# Fitting a minibinder to a YcgL domain

How can a small helical protein cover a nonpolar patch while satisfying the charges and backbone groups around it? That was the problem posed by BN874_830011, a YcgL domain-containing protein from Gammaproteobacteria, whose strands displayed aliphatic and aromatic side chains beside largely basic loops.

Target sequence: MQCAIYKSRRKQDTYLYLATKDDFSHIPDPLLKLIGEPVHVMDLDLSPERKLAREDVAEVLRNLRERGWHLQMPRQDDPLAIRH

Starting minibinder, 75 residues: MTPEEREEAAIQEGYDKVIAIYNTISPNGLSIKELRELIKLIKKLLKKKISKSKKRFLEKVLKEWEDELAYKLAQ

Structure prediction before any mutation:
Amino acid sequence: MQCAIYKSRRKQDTYLYLATKDDFSHIPDPLLKLIGEPVHVMDLDLSPERKLAREDVAEVLRNLRERGWHLQMPRQDDPLAIRH
Amino acid sequence: MTPEEREEAAIQEGYDKVIAIYNTISPNGLSIKELRELIKLIKKLLKKKISKSKKRFLEKVLKEWEDELAYKLAQ
């Protein structure tokens, strides 16, 4: 399954996955306000075998199929938290 | 935009792409082709005028991706 990955301008270490490139119509307005104007980073072919750094690929694929998007937010205890 | 500002923007864009990929795809989830392209990107960025902290981060990621590439090539 192809998806497009975007970086949040407002929230560090926050990434938005879209099932359809540049289609933000399925994203709730409060979420768009929170993450700001996303910046396209890459296109990615997702399969159940693709190993993601922090996310469960099965969950990401389910969200992309069911609602068209997936949001990756940094976890509170993530040792890879980005310096600002 | 001055040439200097254009250069710095390009460096920042490449740096942000490395961060994004590092934070979304585990090294063992990258293909040999993807690893080669990303390693080339990091090496290009390391030749540019960048801060010590950015250099340190890029060198760390480079080592992790180079180790994974070597592992995959040995399979």
């Amino acid at each position: 399954m192809q998806c497009a990955i975007y970086k949040s301008r407002r929230k560090q270490d926050t990434y938005l996955y879209l099932a359809t490139k540049d289609d933000f119509s399925h994203i709730p307005d409060p979420l768009l306000k929170l993450i700001g104007e996303p910046v396209h980073v890459m296109d990615l072919d997702l399969s159940p075998e693709r190993k993601l750094a922090r996310e469960d690929v099965a969950e990401v694929l389910r969200n992309l199929r069911e609602r068209g998007w997936h949001l990756q937010m940094p976890r509170q205890d993530d040792p890879l938290a980005i310096r600002h | 935009m001055t040439p200097e500002e254009r250069e710095e923007a390009a460096i920042q864009e490449g740096y942000d792409k490395v961060i994004a990929i590092y934070n979304t795809i585990s090294p063992n989830g990258l293909s040999i082709k993807e690893l080669r392209e990303l390693i080339k990107l990091i090496k290009k960025l390391l030749k540019k005028k960048i801060s010590k902290s950015k250099k340190r981060f890029l060198e760390k990621v480079l080592k992790e991706w180079e180790d994974e590439l070597a592992y995959k090539l040995a399979q």

All structures and outcomes here were computed, and the verdicts describe predicted interface quality untested by experiment. Each binder mutant was compared with the parent sequence, the best design up to that point, and its mutations were discarded unless stated otherwise.

## The first helix and its adjoining loop

The first mutant had proline in place of Ile25, a binder loop residue resting on the target's Met42 and Leu44. Predicted binding was greatly reduced. No reliable complex emerged, perhaps because proline constrained the backbone between binder residues 24 and 26, which both hydrogen-bonded to the target's main chain.

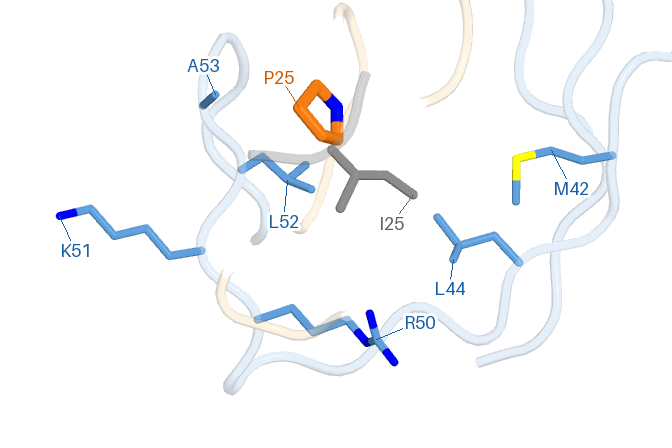
Proline (orange) in place of Ile25 (gray), near target Met42 and Leu44 (blue). Here and below, any dashes link polar atoms that lie close in one sampled model; the text follows the consensus of the predictions, so the two can differ.

Alanine in place of Lys17, which grazed target Val41 from the first helix, came with glutamine in place of Gly29, whose loop backbone hydrogen-bonded to target Arg50. The modelled interface deteriorated sharply. The binder's placement became uncertain, and either mutation could have been responsible.

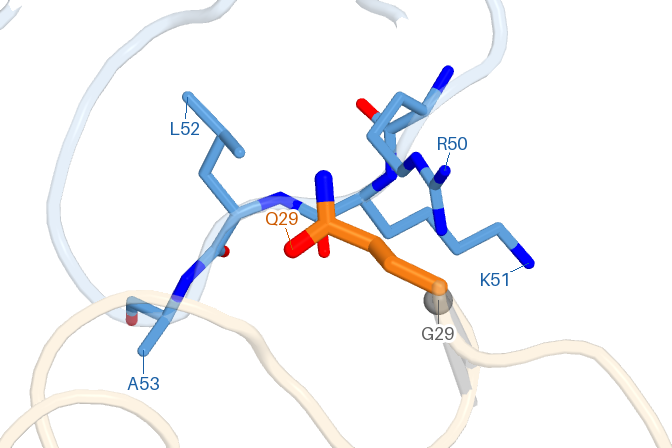
Glutamine in place of Gly29, overlaid on the parent's pose near target Arg50 and Lys51.

Next came arginine in place of Ile19, a helix residue skimming target Tyr15, and alanine in place of Ser26, which lay against target Lys51 and paired with its backbone. Predicted affinity increased greatly, and both mutations entered the parent sequence. Arg19 formed a salt bridge with target Asp13, Ala26 kept the serine's contacts, and binder Asn23 lost a hydrogen bond to target Tyr15. The new charge pair was a plausible cause, though neither mutation was tested alone.

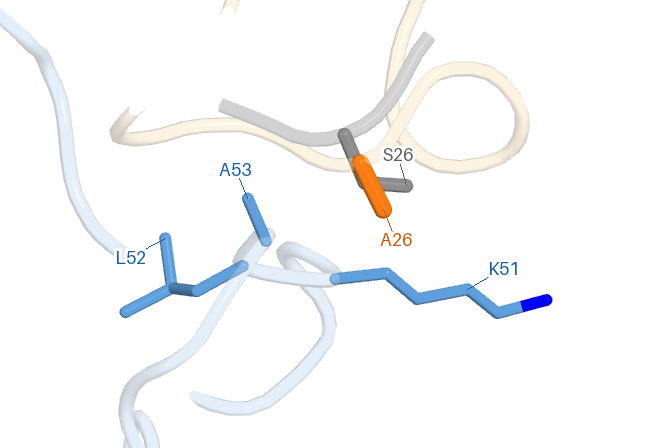
Alanine in place of Ser26, beside target Lys51, Leu52 and Ala53.

Valine in place of Asn23 altered a helix residue that touched target Tyr15 and made a backbone hydrogen bond to target Gln72. Predicted binding was reduced. Both contacts survived, leaving the result unexplained, although valine's modest helix propensity may have mattered.

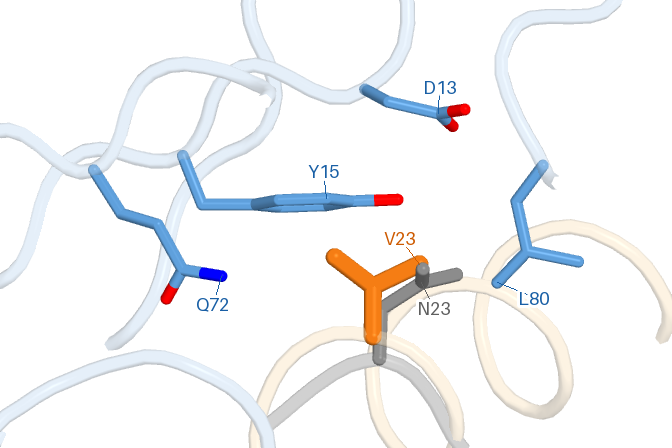
Valine in place of Asn23, near target Asp13, Tyr15 and Gln72.

Isoleucine in place of Ala20, which nestled against target Tyr15, Val41 and Met42, accompanied arginine in place of Tyr22, which brushed target Ala53. Predicted affinity decreased steeply. No dependable arrangement was found, possibly because isoleucine needed more room than the strands allowed.

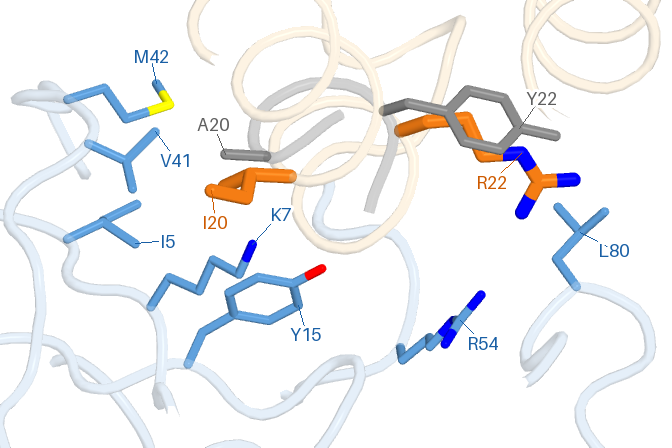
Isoleucine in place of Ala20 and arginine in place of Tyr22, near target Tyr15, Val41 and Arg54.

Another mutant carried aspartate in place of Thr24 and glutamine in place of Asn28. Thr24 had covered target Tyr15 and Tyr17 and paired backbones with target Ala53, while Asn28 scarcely reached target Lys51. The modelled interface deteriorated markedly. Those contacts persisted and Asp24 added a hydrogen bond to Tyr17, but binder Ala20 left target Val41 and binder Asn23 switched hydrogen-bond partners. Burying a carboxylate may have cost more than the new bond repaid.

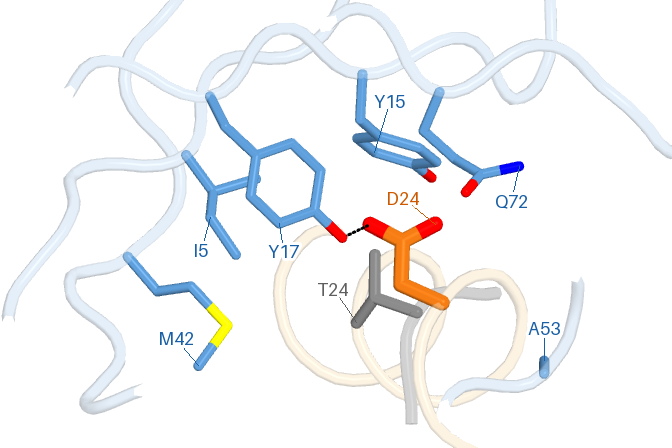
Aspartate in place of Thr24, among target Tyr15, Tyr17 and Ala53.

## The charged rim

Glutamine in place of Gly29, the backbone partner of target Arg50, was then tested alone. Predicted binding was greatly reduced. This mutation sufficed to leave the docking uncertain, suggesting that the loop needed a conformation or close approach best suited to glycine.

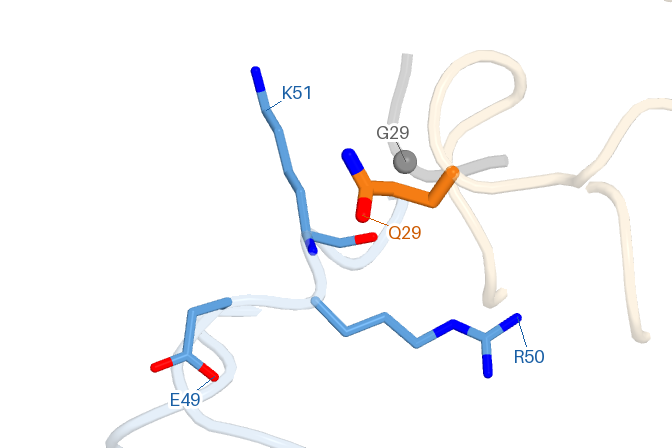
Glutamine in place of Gly29, near target Glu49, Arg50 and Lys51.

Glutamate in place of Asn28, at the fringe of target Lys51, was paired with serine in place of Gly29, beside target Arg50. Predicted affinity decreased sharply. Glu28 made a salt bridge with Lys51 and Ser29 hydrogen-bonded to that lysine's backbone, but Glu34, on the binder's second helix, lost its salt bridge to Arg50. The new contacts may have come at the expense of the loop's preferred shape.

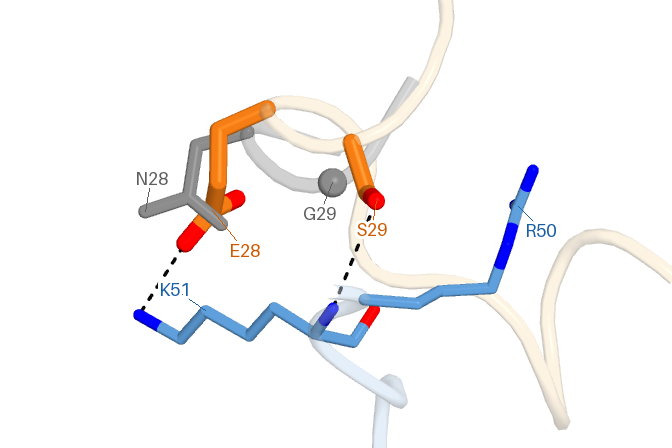
Glutamate in place of Asn28 and serine in place of Gly29, beside target Arg50 and Lys51.

Arginine in place of Asp16, which leaned on target Lys7, came with tyrosine in place of Asn28, marginally touching target Lys51. The modelled interface deteriorated severely. The binder could not be placed reliably; repulsion between Arg16 and the target's Lys7 was one possible cause.

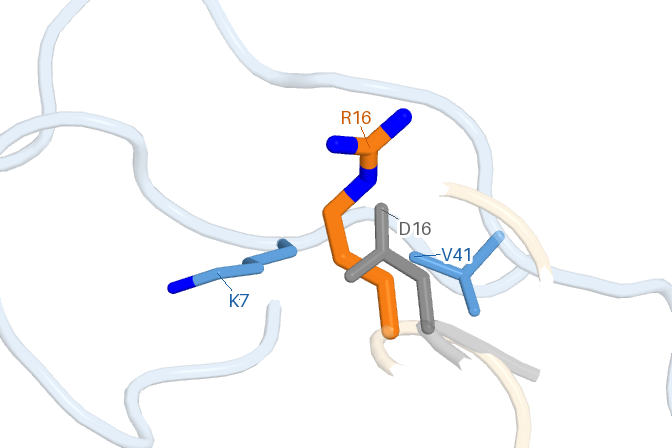
Arginine in place of Asp16, near target Lys7 and Val41.

Glutamate in place of Lys17 and aspartate in place of Asn28 changed residues that only grazed target Val41 and Lys51, respectively. Predicted binding was reduced. Glu17 stayed peripheral and Asp28 gained a salt bridge with Lys51, so the contacts did not account for the decline.

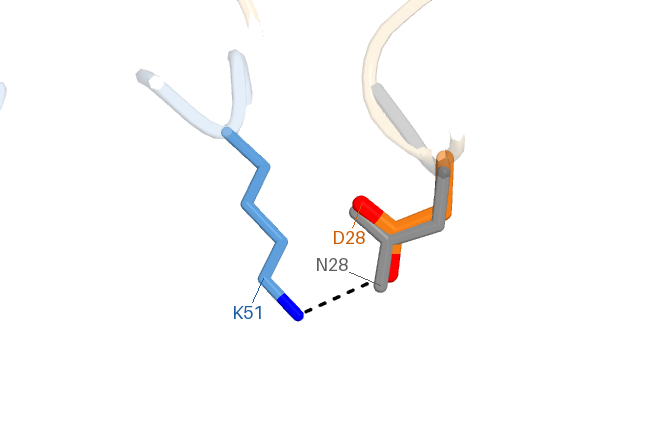
Aspartate in place of Asn28, beside target Lys51.

Valine in place of Asp16, against target Lys7, accompanied lysine in place of Arg19, the salt-bridge partner of target Asp13. Predicted affinity decreased. Both contacts remained, and binder Asn23 and Thr24 gained contacts with target Tyr15 and Ile5, respectively. The cause was unclear, though removing a negative charge beside Lys7 may have contributed.

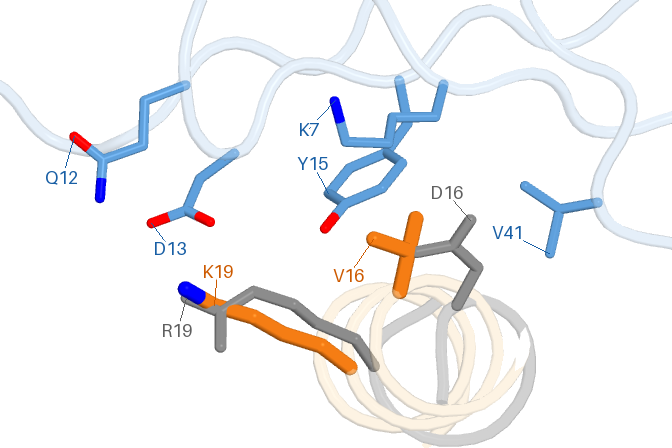
Valine in place of Asp16 and lysine in place of Arg19, near target Lys7 and Asp13.

## The nonpolar face of the strands

Glutamine in place of Asp16, next to target Lys7, was combined with tyrosine in place of Ile25, which sat on target Leu44. A large decrease in predicted affinity followed. No convincing complex formed, perhaps because the ring crowded the loop or because the acidic group was missed.

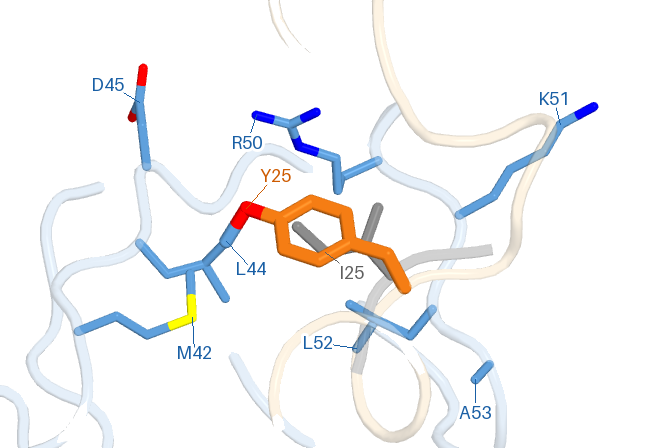
Tyrosine in place of Ile25, near target Met42, Leu44 and Leu52.

Valine in place of Ile25 shortened that same side chain on target Leu44, while arginine in place of Lys55 altered a third-helix residue with no persistent target contact. The modelled interface improved, and both mutations were kept. Val25 still met Leu44, and Arg55 found no lasting partner. A better fit for the smaller side chain seemed likely, but an indirect effect of Arg55 could not be excluded.

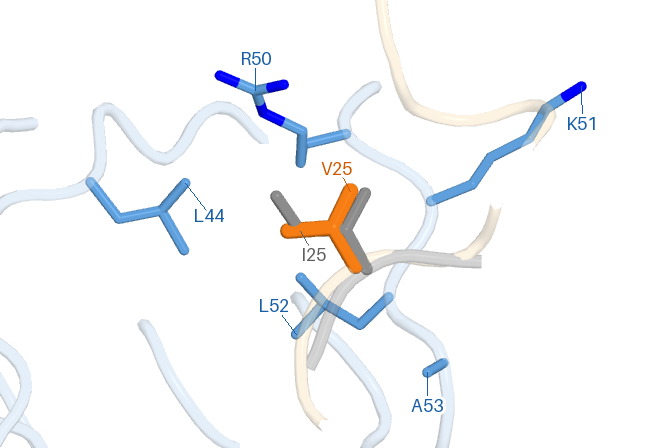
Valine in place of Ile25, near target Leu44 and Leu52.

Histidine in place of Arg19, which paired with target Asp13, came with methionine in place of Ala20, set against target Tyr15, Val41 and Met42. Predicted binding was strongly reduced. The model gave no trustworthy placement, consistent with crowding by methionine, loss of the charge pair with a mostly neutral histidine, or both.

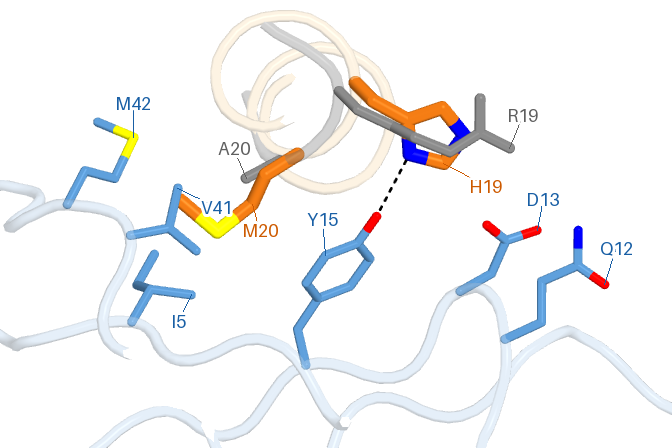
Histidine in place of Arg19 and methionine in place of Ala20, near target Asp13, Tyr15 and Met42.

Glycine in place of Ala20 removed the methyl group touching target Tyr15, Val41 and Met42. Predicted affinity decreased. Gly20 hardly reached those residues, suggesting that the methyl had filled a small hollow; glycine may also have loosened the helix.

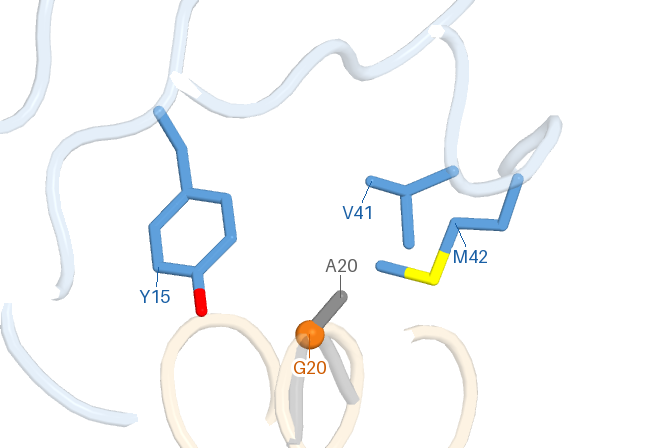
Glycine in place of Ala20, facing target Tyr15, Val41 and Met42.

Tryptophan in place of Asn23 was paired with isoleucine in place of Val25, on target Leu44. Asn23 had touched the target's Asp13 and Tyr15 and hydrogen-bonded to its Arg54 and Gln72. The modelled interface deteriorated greatly. Ile25 stayed on Leu44, while Trp23 spread onto target Asp78, Leu80 and Ala81 but lacked the hydrogen bond to Arg54. Broader contact apparently did not offset that loss, the extra bulk at position 25, or both.

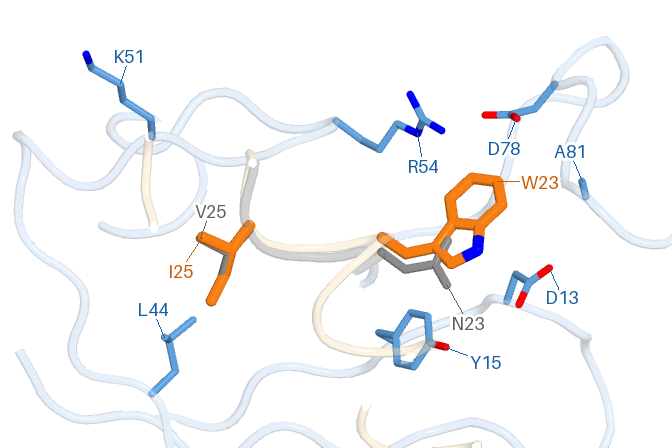
Tryptophan in place of Asn23 and isoleucine in place of Val25, near target Tyr15, Leu44 and Arg54.

Arginine in place of Ala20 and tyrosine in place of Asn23 changed two neighbors of target Tyr15, the latter also bonded to target Arg54. Predicted affinity decreased steeply. The binding geometry was left unresolved, plausibly because the larger side chains held the helix off the strands.

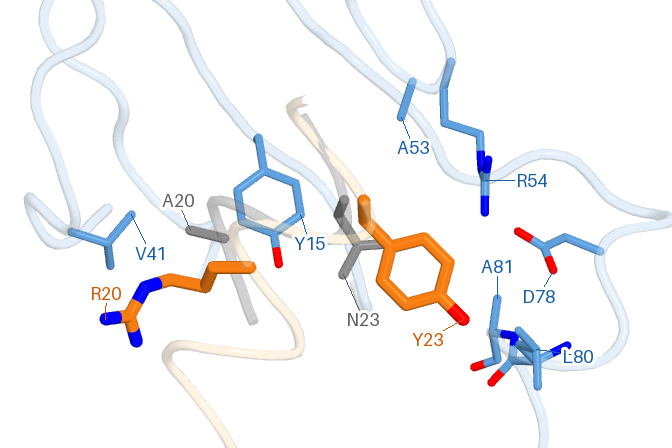
Arginine in place of Ala20 and tyrosine in place of Asn23, near target Tyr15, Val41 and Arg54.

Alanine in place of Ile21 trimmed a helix residue lying on target Met42. Predicted binding was improved, and the mutation was retained. Ala21 still touched Met42, while binder Asn23 drew away from target Asp13. The contacts offered no clear explanation, but alanine may have stabilized the helix or eased its approach.

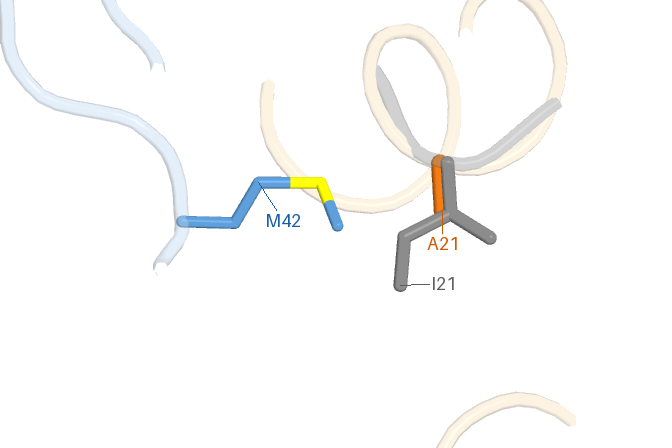
Alanine in place of Ile21, beside target Met42.

## The whole interface

The best design carried arginine in place of Ile19, alanine in place of Ile21, valine in place of Ile25, alanine in place of Ser26 and arginine in place of Lys55. Its interface was modelled with confidence, and predicted binding was greatly improved over the start.

Final sequence: MTPEEREEAAIQEGYDKVRAAYNTVAPNGLSIKELRELIKLIKKLLKKKISKSKRRFLEKVLKEWEDELAYKLAQ

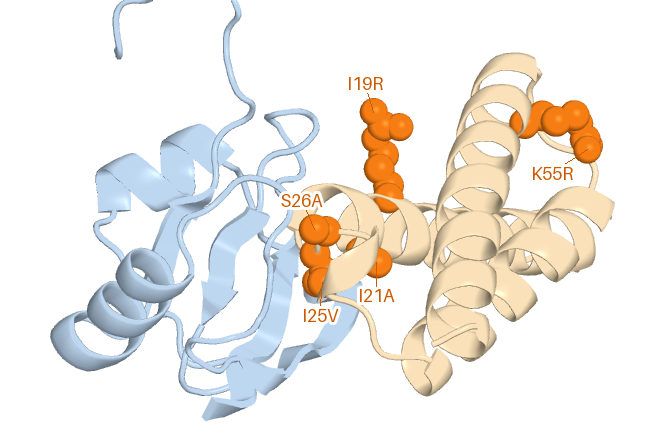
The final complex, with the target pale blue, the binder pale orange and the changed side chains as orange spheres.

The predictions favored compact binder side chains over the target's strands: Ala20 against Tyr15, Val41 and Met42, Ala21 on Met42, Thr24 on Ile5, Tyr15 and Tyr17, and Val25 on Leu44. Binder residues 24 and 26 paired backbones with target Ala53 and Lys51, and Gly29 offered its backbone to target Arg50. Around this center, the favored design had a small polar residue, Asn23, bonding to target Arg54 and Gln72, and complementary charges, with binder Asp16, Arg19 and Glu34 meeting target Lys7, Asp13 and Arg50, respectively.

The predictions disfavored glycine at binder position 20, valine at 23, proline at 25 and glutamine at 29. With less certainty, because the mutations came in pairs, they also argued against bulk at 20, 23 or 25, a carboxylate at 24 and removal of the acid at 16. Neither mutant that added a salt bridge to target Lys51 improved predicted binding.